The target is a bacterial NERD domain-containing protein, possibly a single domain of it: MSELFKRDELKFKGRARQINSFLGLIRRRNITPTDIDGIIDYHGKAFIILEGKYGDAELPKGQKIALENLANAILESKRQVVVIIFRHHVHDINNDIIVSEQIVSDIYYKKKWETITAQKNVIEVIQMFENYCDMNNFKI

The starting binder is a nanobody (VHH) of 114 residues: QVQLVESGGGLVQVGGSLRLSCVVSGSIDSLGKMGWYRQAPGKRREMVADIAVFNLKDYAGSVKGRFTISRDNAKKTSYLQMNNVKPEDTGVYYCRLLDGGVYWGQGTQVTVSS

Computed backbone of the complex, before any changes:
Amino acid sequence: MSELFKRDELKFKGRARQINSFLGLIRRRNITPTDIDGIIDYHGKAFIILEGKYGDAELPKGQKIALENLANAILESKRQVVVIIFRHHVHDINNDIIVSEQIVSDIYYKKKWETITAQKNVIEVIQMFENYCDMNNFKI
Amino acid sequence: QVQLVESGGGLVQVGGSLRLSCVVSGSIDSLGKMGWYRQAPGKRREMVADIAVFNLKDYAGSVKGRFTISRDNAKKTSYLQMNNVKPEDTGVYYCRLLDGGVYWGQGTQVTVSS
């Protein structure tokens, strides 16, 4: 295998930055689109939903509710699901954010938000989630 | 509704060990974030350790490497293993649960003697 670029990077970074408006997509009852920064799918057995925020930026109420509703629906299907909120301080919008290195601030799991002060980055938390699943006999 | 009961406090010699337990009872399906706090005479209550989802742990600098927080979700119990205790570890130790609200136990006294 010649390069790691293909699997762990966005293939078309410039294209991803072009999605900046959901104009024309307001639906009935004023429902508007919500974005998600990433999803890790463990072959349908478990899901990690990733959402990044700059600094201390608030998670908008509508986005928070949407993430909760999605996670709860997955949970009701007897799957493991976790929402990970990470925080970064990359001020220059042209600079890349290496998600695995960013500090996790909040986790939503089994209908509960928990603020995380343990100073763990995204990959560390993902590995702890995987170990937690193994220890509890949740096949992922 | 939700009750927290600490146990395991007592007298321990400098350099010794003690294990505190906190049992959560009442109407609760699963544990939220749990923690141990302590209050020495004439001092403010301070965080000692907490344990969040996936066993994400945090410790006060003064106890890091000596104390270990853990929990058993099936027993709805949190533990604080206190090793190599020092005189400054003397105080009343409180269990705390964050689960839709803040719940405290009654406290258990730990006294470190030479």

The site on the target spans strand residues V82, I107, Y109, K112, E114 and T115, loop residues I116, T117, A118 and K120, and helix residues V125, M128, F129 and Y132. Numbering runs sequentially along each chain, with no antibody scheme applied. All structures and binding effects here are computed, so however plausible, they remain unmeasured predictions.

## Candidate 1: positions 28 and 102

What happens when I to L at position 28, in CDR1, is paired with V to D at position 102, in CDR3? Predicted binding is stronger, and this becomes the running best. Neither position touches the target steadily, before or after. Elsewhere, the binder's D50 gains a hydrogen bond to target T117. The effect may be indirect, and neither swap can be credited alone.

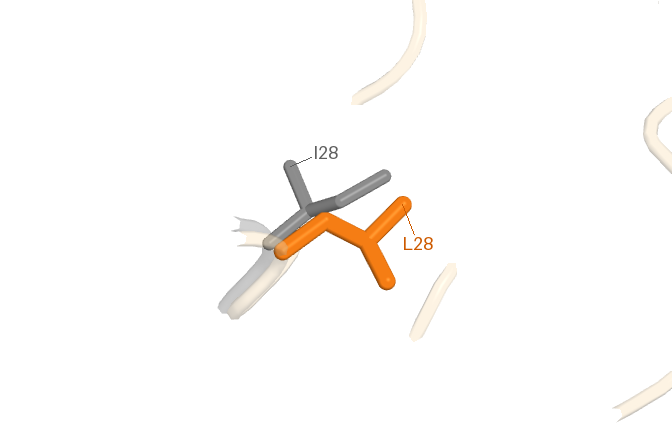
I to L at position 28, with no target residue near enough to draw; close-ups show the old side chain in gray, the new one in orange and target residues in blue. The close-ups each come from a single predicted structure, whose polar contacts are dashed; some don't hold up in repeat predictions, and the text doesn't count them.

## Candidate 2: position 55

How does N to M at position 55, in CDR2, fare? It is predicted to be very damaging. Both side chains only graze target M128, but the binder's neighboring L56 loses its contact with target V125. Replacing the small polar amide may disturb the loop, though the contacts hardly explain so large a drop.

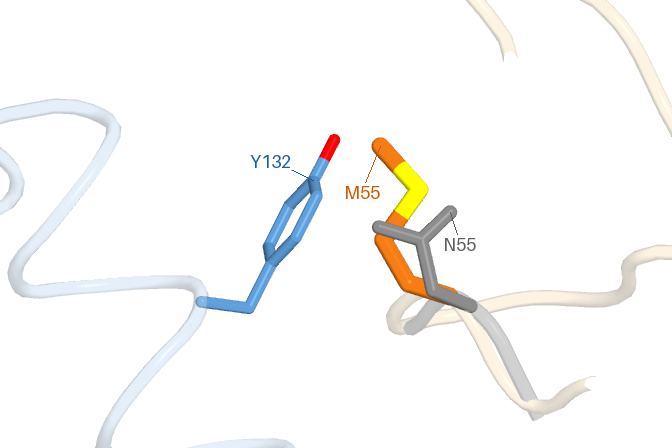
N to M at position 55, with target Y132.

## Candidate 3: position 54

What does F to Y at position 54, in CDR2, do? Predicted affinity is far lower. The binder's F54 nestles among target V82, I107, Y109, M128, F129 and Y132, whereas the variant cannot be placed with confidence. This greasy pocket probably offers the added hydroxyl neither room nor a hydrogen-bonding partner.

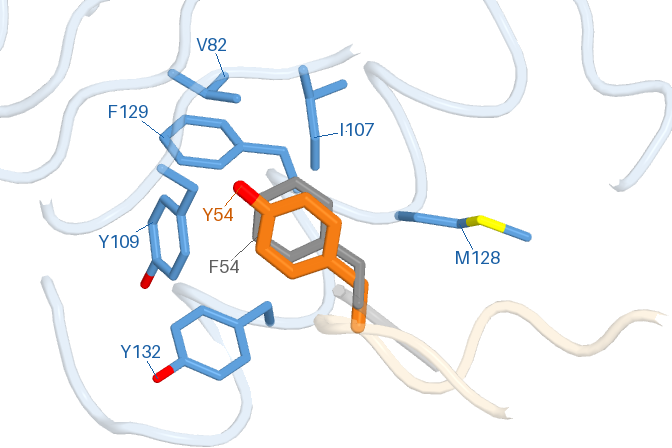
F to Y at position 54, with target V82, I107, Y109, M128, F129 and Y132.

## Candidate 4: position 56

What comes of L to D at position 56, also in CDR2? The swap is computed to be highly unfavorable. Leucine lies against target I116, A118, K120, V125 and M128; with aspartate, no reliable binding arrangement emerges. Burying a charge on this mostly hydrophobic patch is likely costly, even with the target's K120 nearby.

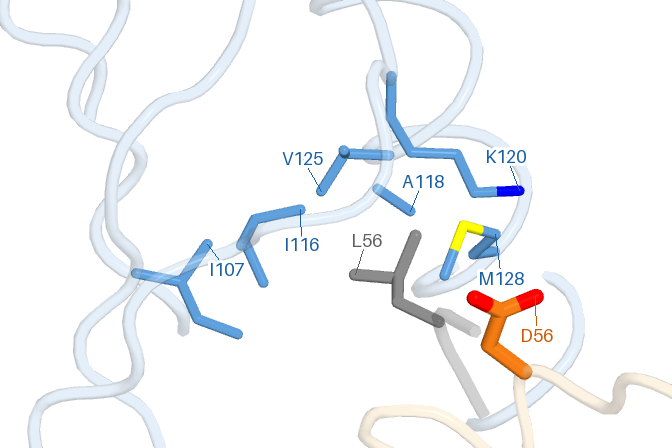
L to D at position 56, with target I107, I116, A118, K120, V125 and M128.

## Candidate 5: position 33

How about K to R at position 33, in CDR1? Predicted binding is much weaker. Lysine rests against target E114 and hydrogen-bonds to the backbone of target T115. Arginine keeps that bond but loses the E114 contact, and the bond from binder D50 to target T117 disappears. The charge is unchanged, so the bulkier tip may be what upsets this polar network.

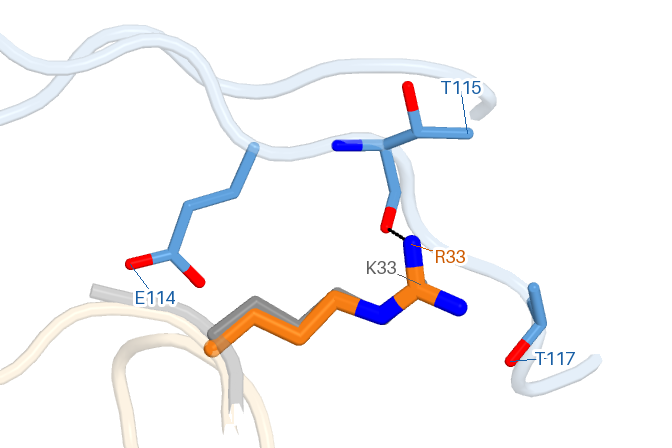
K to R at position 33, with target E114, T115 and T117.

## Candidate 6: position 54

Where does F to I at position 54 lead? Predicted affinity falls steeply. Phenylalanine's contacts in the pocket give way to an uncertain placement of the binder. Isoleucine is hydrophobic too, but it is shorter and branched, and probably cannot fill the space that a flat ring does.

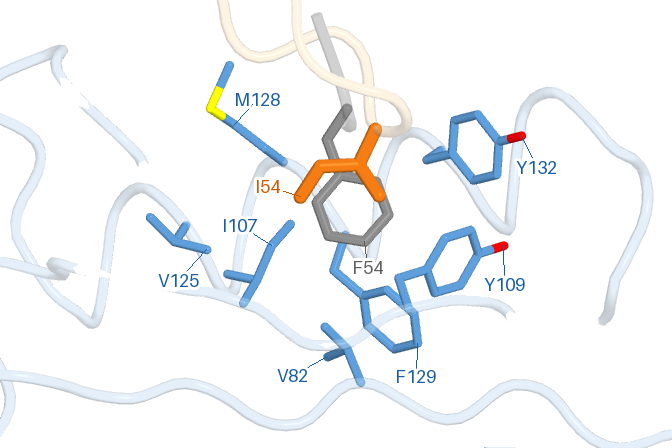
F to I at position 54, with target V82, I107, Y109, V125, M128, F129 and Y132.

## Candidate 7: position 56

What follows from L to I at position 56? It is predicted to be advantageous, and it joins the swaps at 28 and 102 in the running best. Isoleucine keeps the contacts with target I116, V125 and M128 while giving up A118 and K120. Its shape may suit the hydrophobic center of the patch better, suggesting that fit matters more than reach.

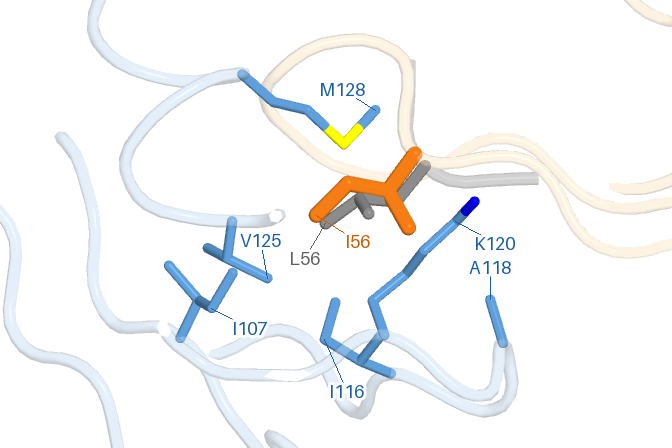
L to I at position 56, with target I107, I116, A118, K120, V125 and M128.

## Candidate 8: positions 32 and 56

What if G to T at position 32, in CDR1, accompanies I to T at position 56? Together they are computed to be strongly unfavorable. Binder G32 had skimmed target K112 and E114, and binder I56 had covered target I116, V125 and M128. The variant has no dependable modelled position. Threonine might crowd position 32 or be too small and polar at 56; the pairing leaves the cause open.

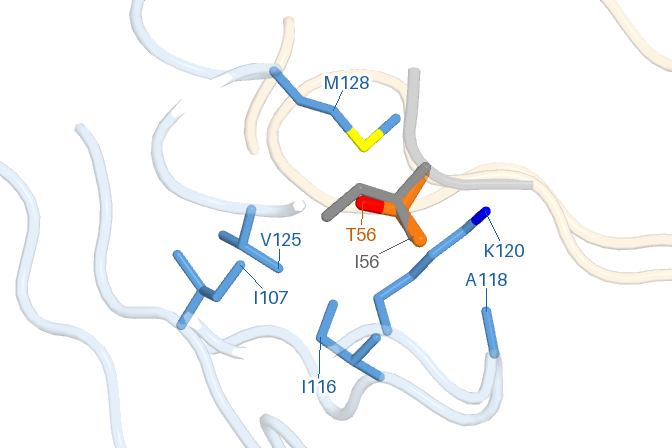
I to T at position 56, laid onto the earlier design's pose, with target I107, I116, A118, K120, V125 and M128.

## Candidate 9: position 99

What is the effect of D to Y at position 99, in CDR3? Predicted binding is weaker. Aspartate both lies against target K112 and forms a salt bridge with it. Tyrosine retains the touch but has no charge to pair, and binder S30 loses its backbone hydrogen bond to the same lysine. An acidic partner seems to suit K112 here.

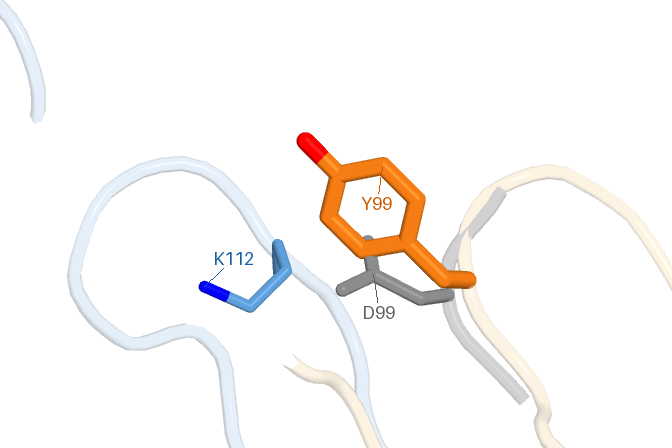
D to Y at position 99, with target K112.

## Candidate 10: positions 52 and 58

How do A to K at position 52 and D to Y at position 58, both in CDR2, fare together? The pair is predicted to be severely damaging. Beforehand, binder A52 brushes target E114 and I116, while binder D58 hydrogen-bonds to target T117 and touches A118. Afterward, no convincing complex is found. Both replacements are much larger, so crowding is plausible, but neither can be singled out.

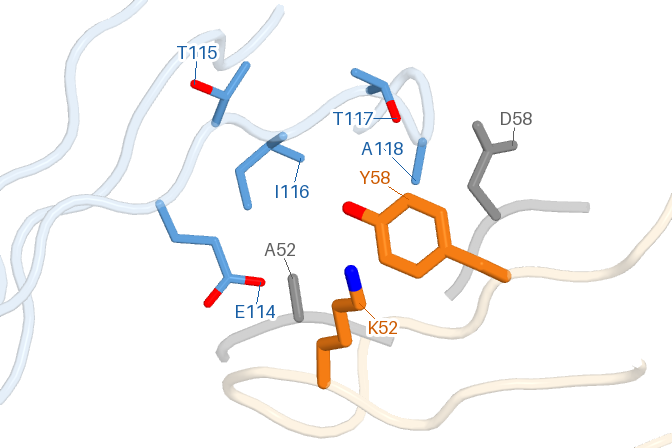
D to Y at position 58 and A to K at position 52, with target E114, T115, I116, T117 and A118.

## Candidate 11: position 56

What results from I to F at position 56? Predicted affinity is much lower. The ring keeps target V125 and M128 and reaches I107 and K120, but leaves I116. The contact of binder K33 with target E114 also goes, as does the bond of binder D50 to target T117. The extra bulk probably shifts the binder enough to loosen these neighboring interactions.

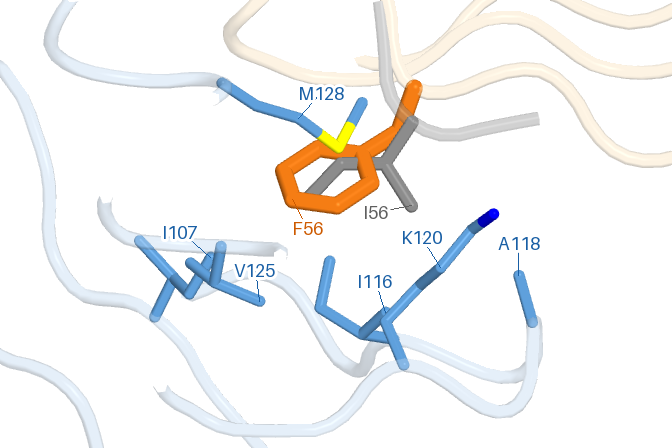
I to F at position 56, with target I107, I116, A118, K120, V125 and M128.

## Candidate 12: position 50

What does D to K at position 50, in CDR2, bring? The charge reversal is computed to be very unfavorable. It trades a hydrogen bond to target T117 for a salt bridge with target E114. Binder K33 now also pairs with E114, and binder D58 bonds to the backbone of target A118. However, binder S30 loses its hydrogen bonds to target K112, and K33 loses its bond to the target's T115 backbone. The new interactions apparently cannot repay the disruption along the strand.

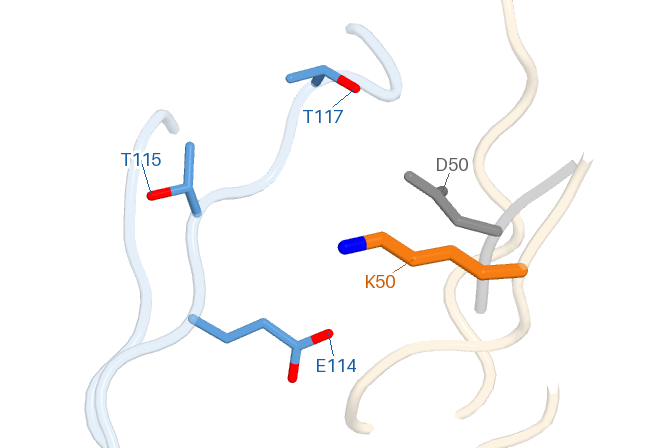
D to K at position 50, with target E114, T115 and T117.

## Candidate 13: position 30

What about S to D at position 30, in CDR1? It is predicted to be tolerated, with binding about unchanged, and the running best keeps serine. The backbone hydrogen bond to target K112 persists, while serine's other bond to that lysine is lost. No salt bridge appears. Either the lost bond matters little or the added negative charge makes up for it.

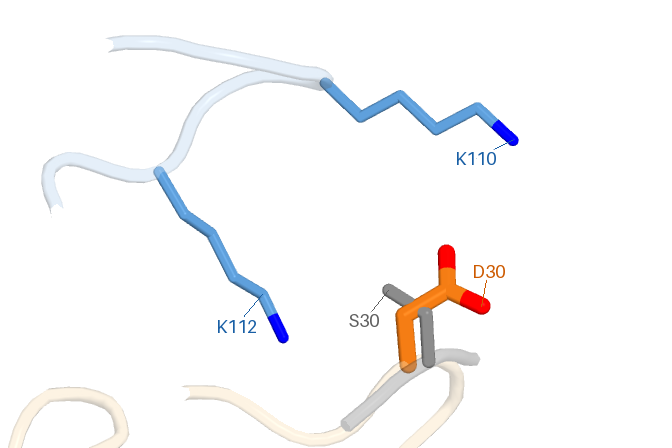
S to D at position 30, with target K110 and K112.

## Candidate 14: position 54

How does F to L at position 54 turn out? Predicted binding is far weaker. Leucine still meets target Y109, F129 and Y132 but misses V82, I107 and M128, and binder K33 slips off target E114. Like isoleucine, it seems to underfill the pocket, while the tyrosine result suggests that a ring is not enough if it carries a polar tip.

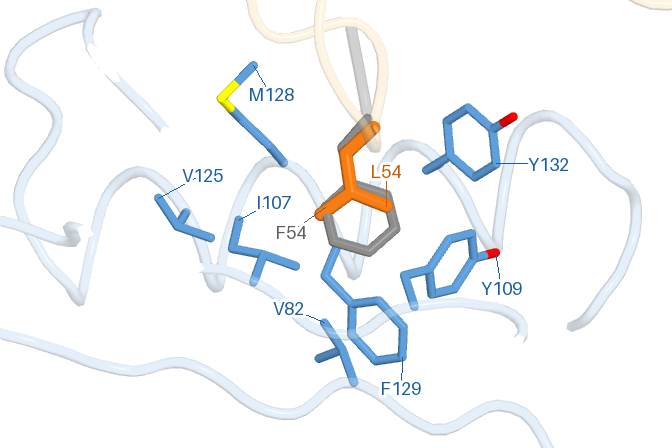
F to L at position 54, with target V82, I107, Y109, V125, M128, F129 and Y132.

## Candidate 15: position 58

What happens with D to A at position 58? Predicted affinity is higher, and the swap enters the running best. Alanine gives up aspartate's hydrogen bond to target T117 but sits against both T117 and A118, and binder K33 gains a hydrogen bond to T117. A small neutral side chain may let this target loop settle closer, with other binder residues supplying its polar partners.

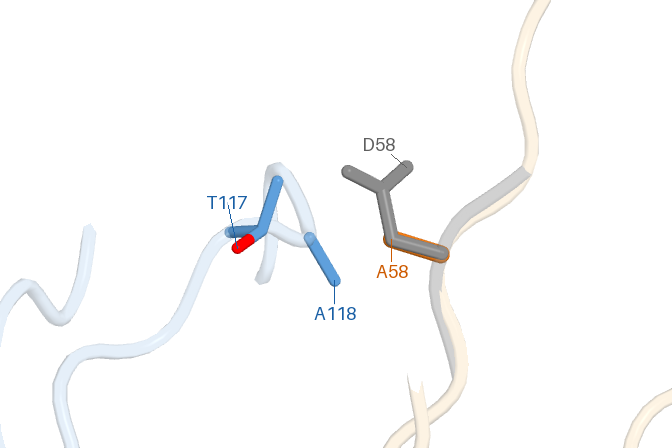
D to A at position 58, with target T117 and A118.

## What this target wants

The overall best is candidate 15, carrying I to L at position 28, L to I at position 56, D to A at position 58 and V to D at position 102. Its predicted binding is far stronger than the starting design's, and its interface is modelled with confidence.

Its sequence is: QVQLVESGGGLVQVGGSLRLSCVVSGSLDSLGKMGWYRQAPGKRREMVADIAVFNIKAYAGSVKGRFTISRDNAKKTSYLQMNNVKPEDTGVYYCRLLDGGDYWGQGTQVTVSS

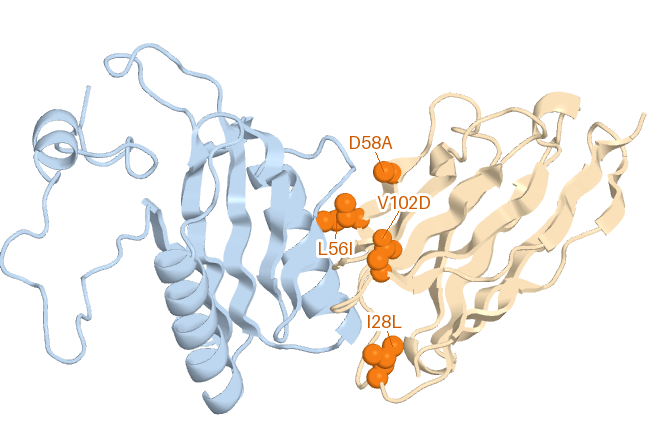
The whole final complex, with the target in pale blue, the binder in pale orange and side chains that differ from the start as orange spheres.

The predictions favor a closely fitted hydrophobic core in CDR2. Position 54 needs phenylalanine in the pocket formed by target V82, I107, Y109, M128, F129 and Y132. Position 56 prefers a medium-sized aliphatic side chain, isoleucine over leucine, against target I116, V125 and M128. Binder V53, never varied, lies against target I107, Y109 and E114 and makes a backbone hydrogen bond to E114.

Around this core, the predictions favor binder K33 against target E114, T115 and T117, binder D50 bonded to T117, and a small alanine at position 58. Target K112 is best met by an acid at position 99, with serine or aspartate at position 30. Asparagine is preferred to methionine at position 55, and the swaps at 28 and 102 are supported only as a pair.

The predictions argue against a hydroxyl or a smaller aliphatic side chain at position 54, an acid or a ring at 56, arginine at 33 and a reversed charge at 50. They also discourage new contacts that come at the expense of the hydrogen bonds to target K112, T115 and T117.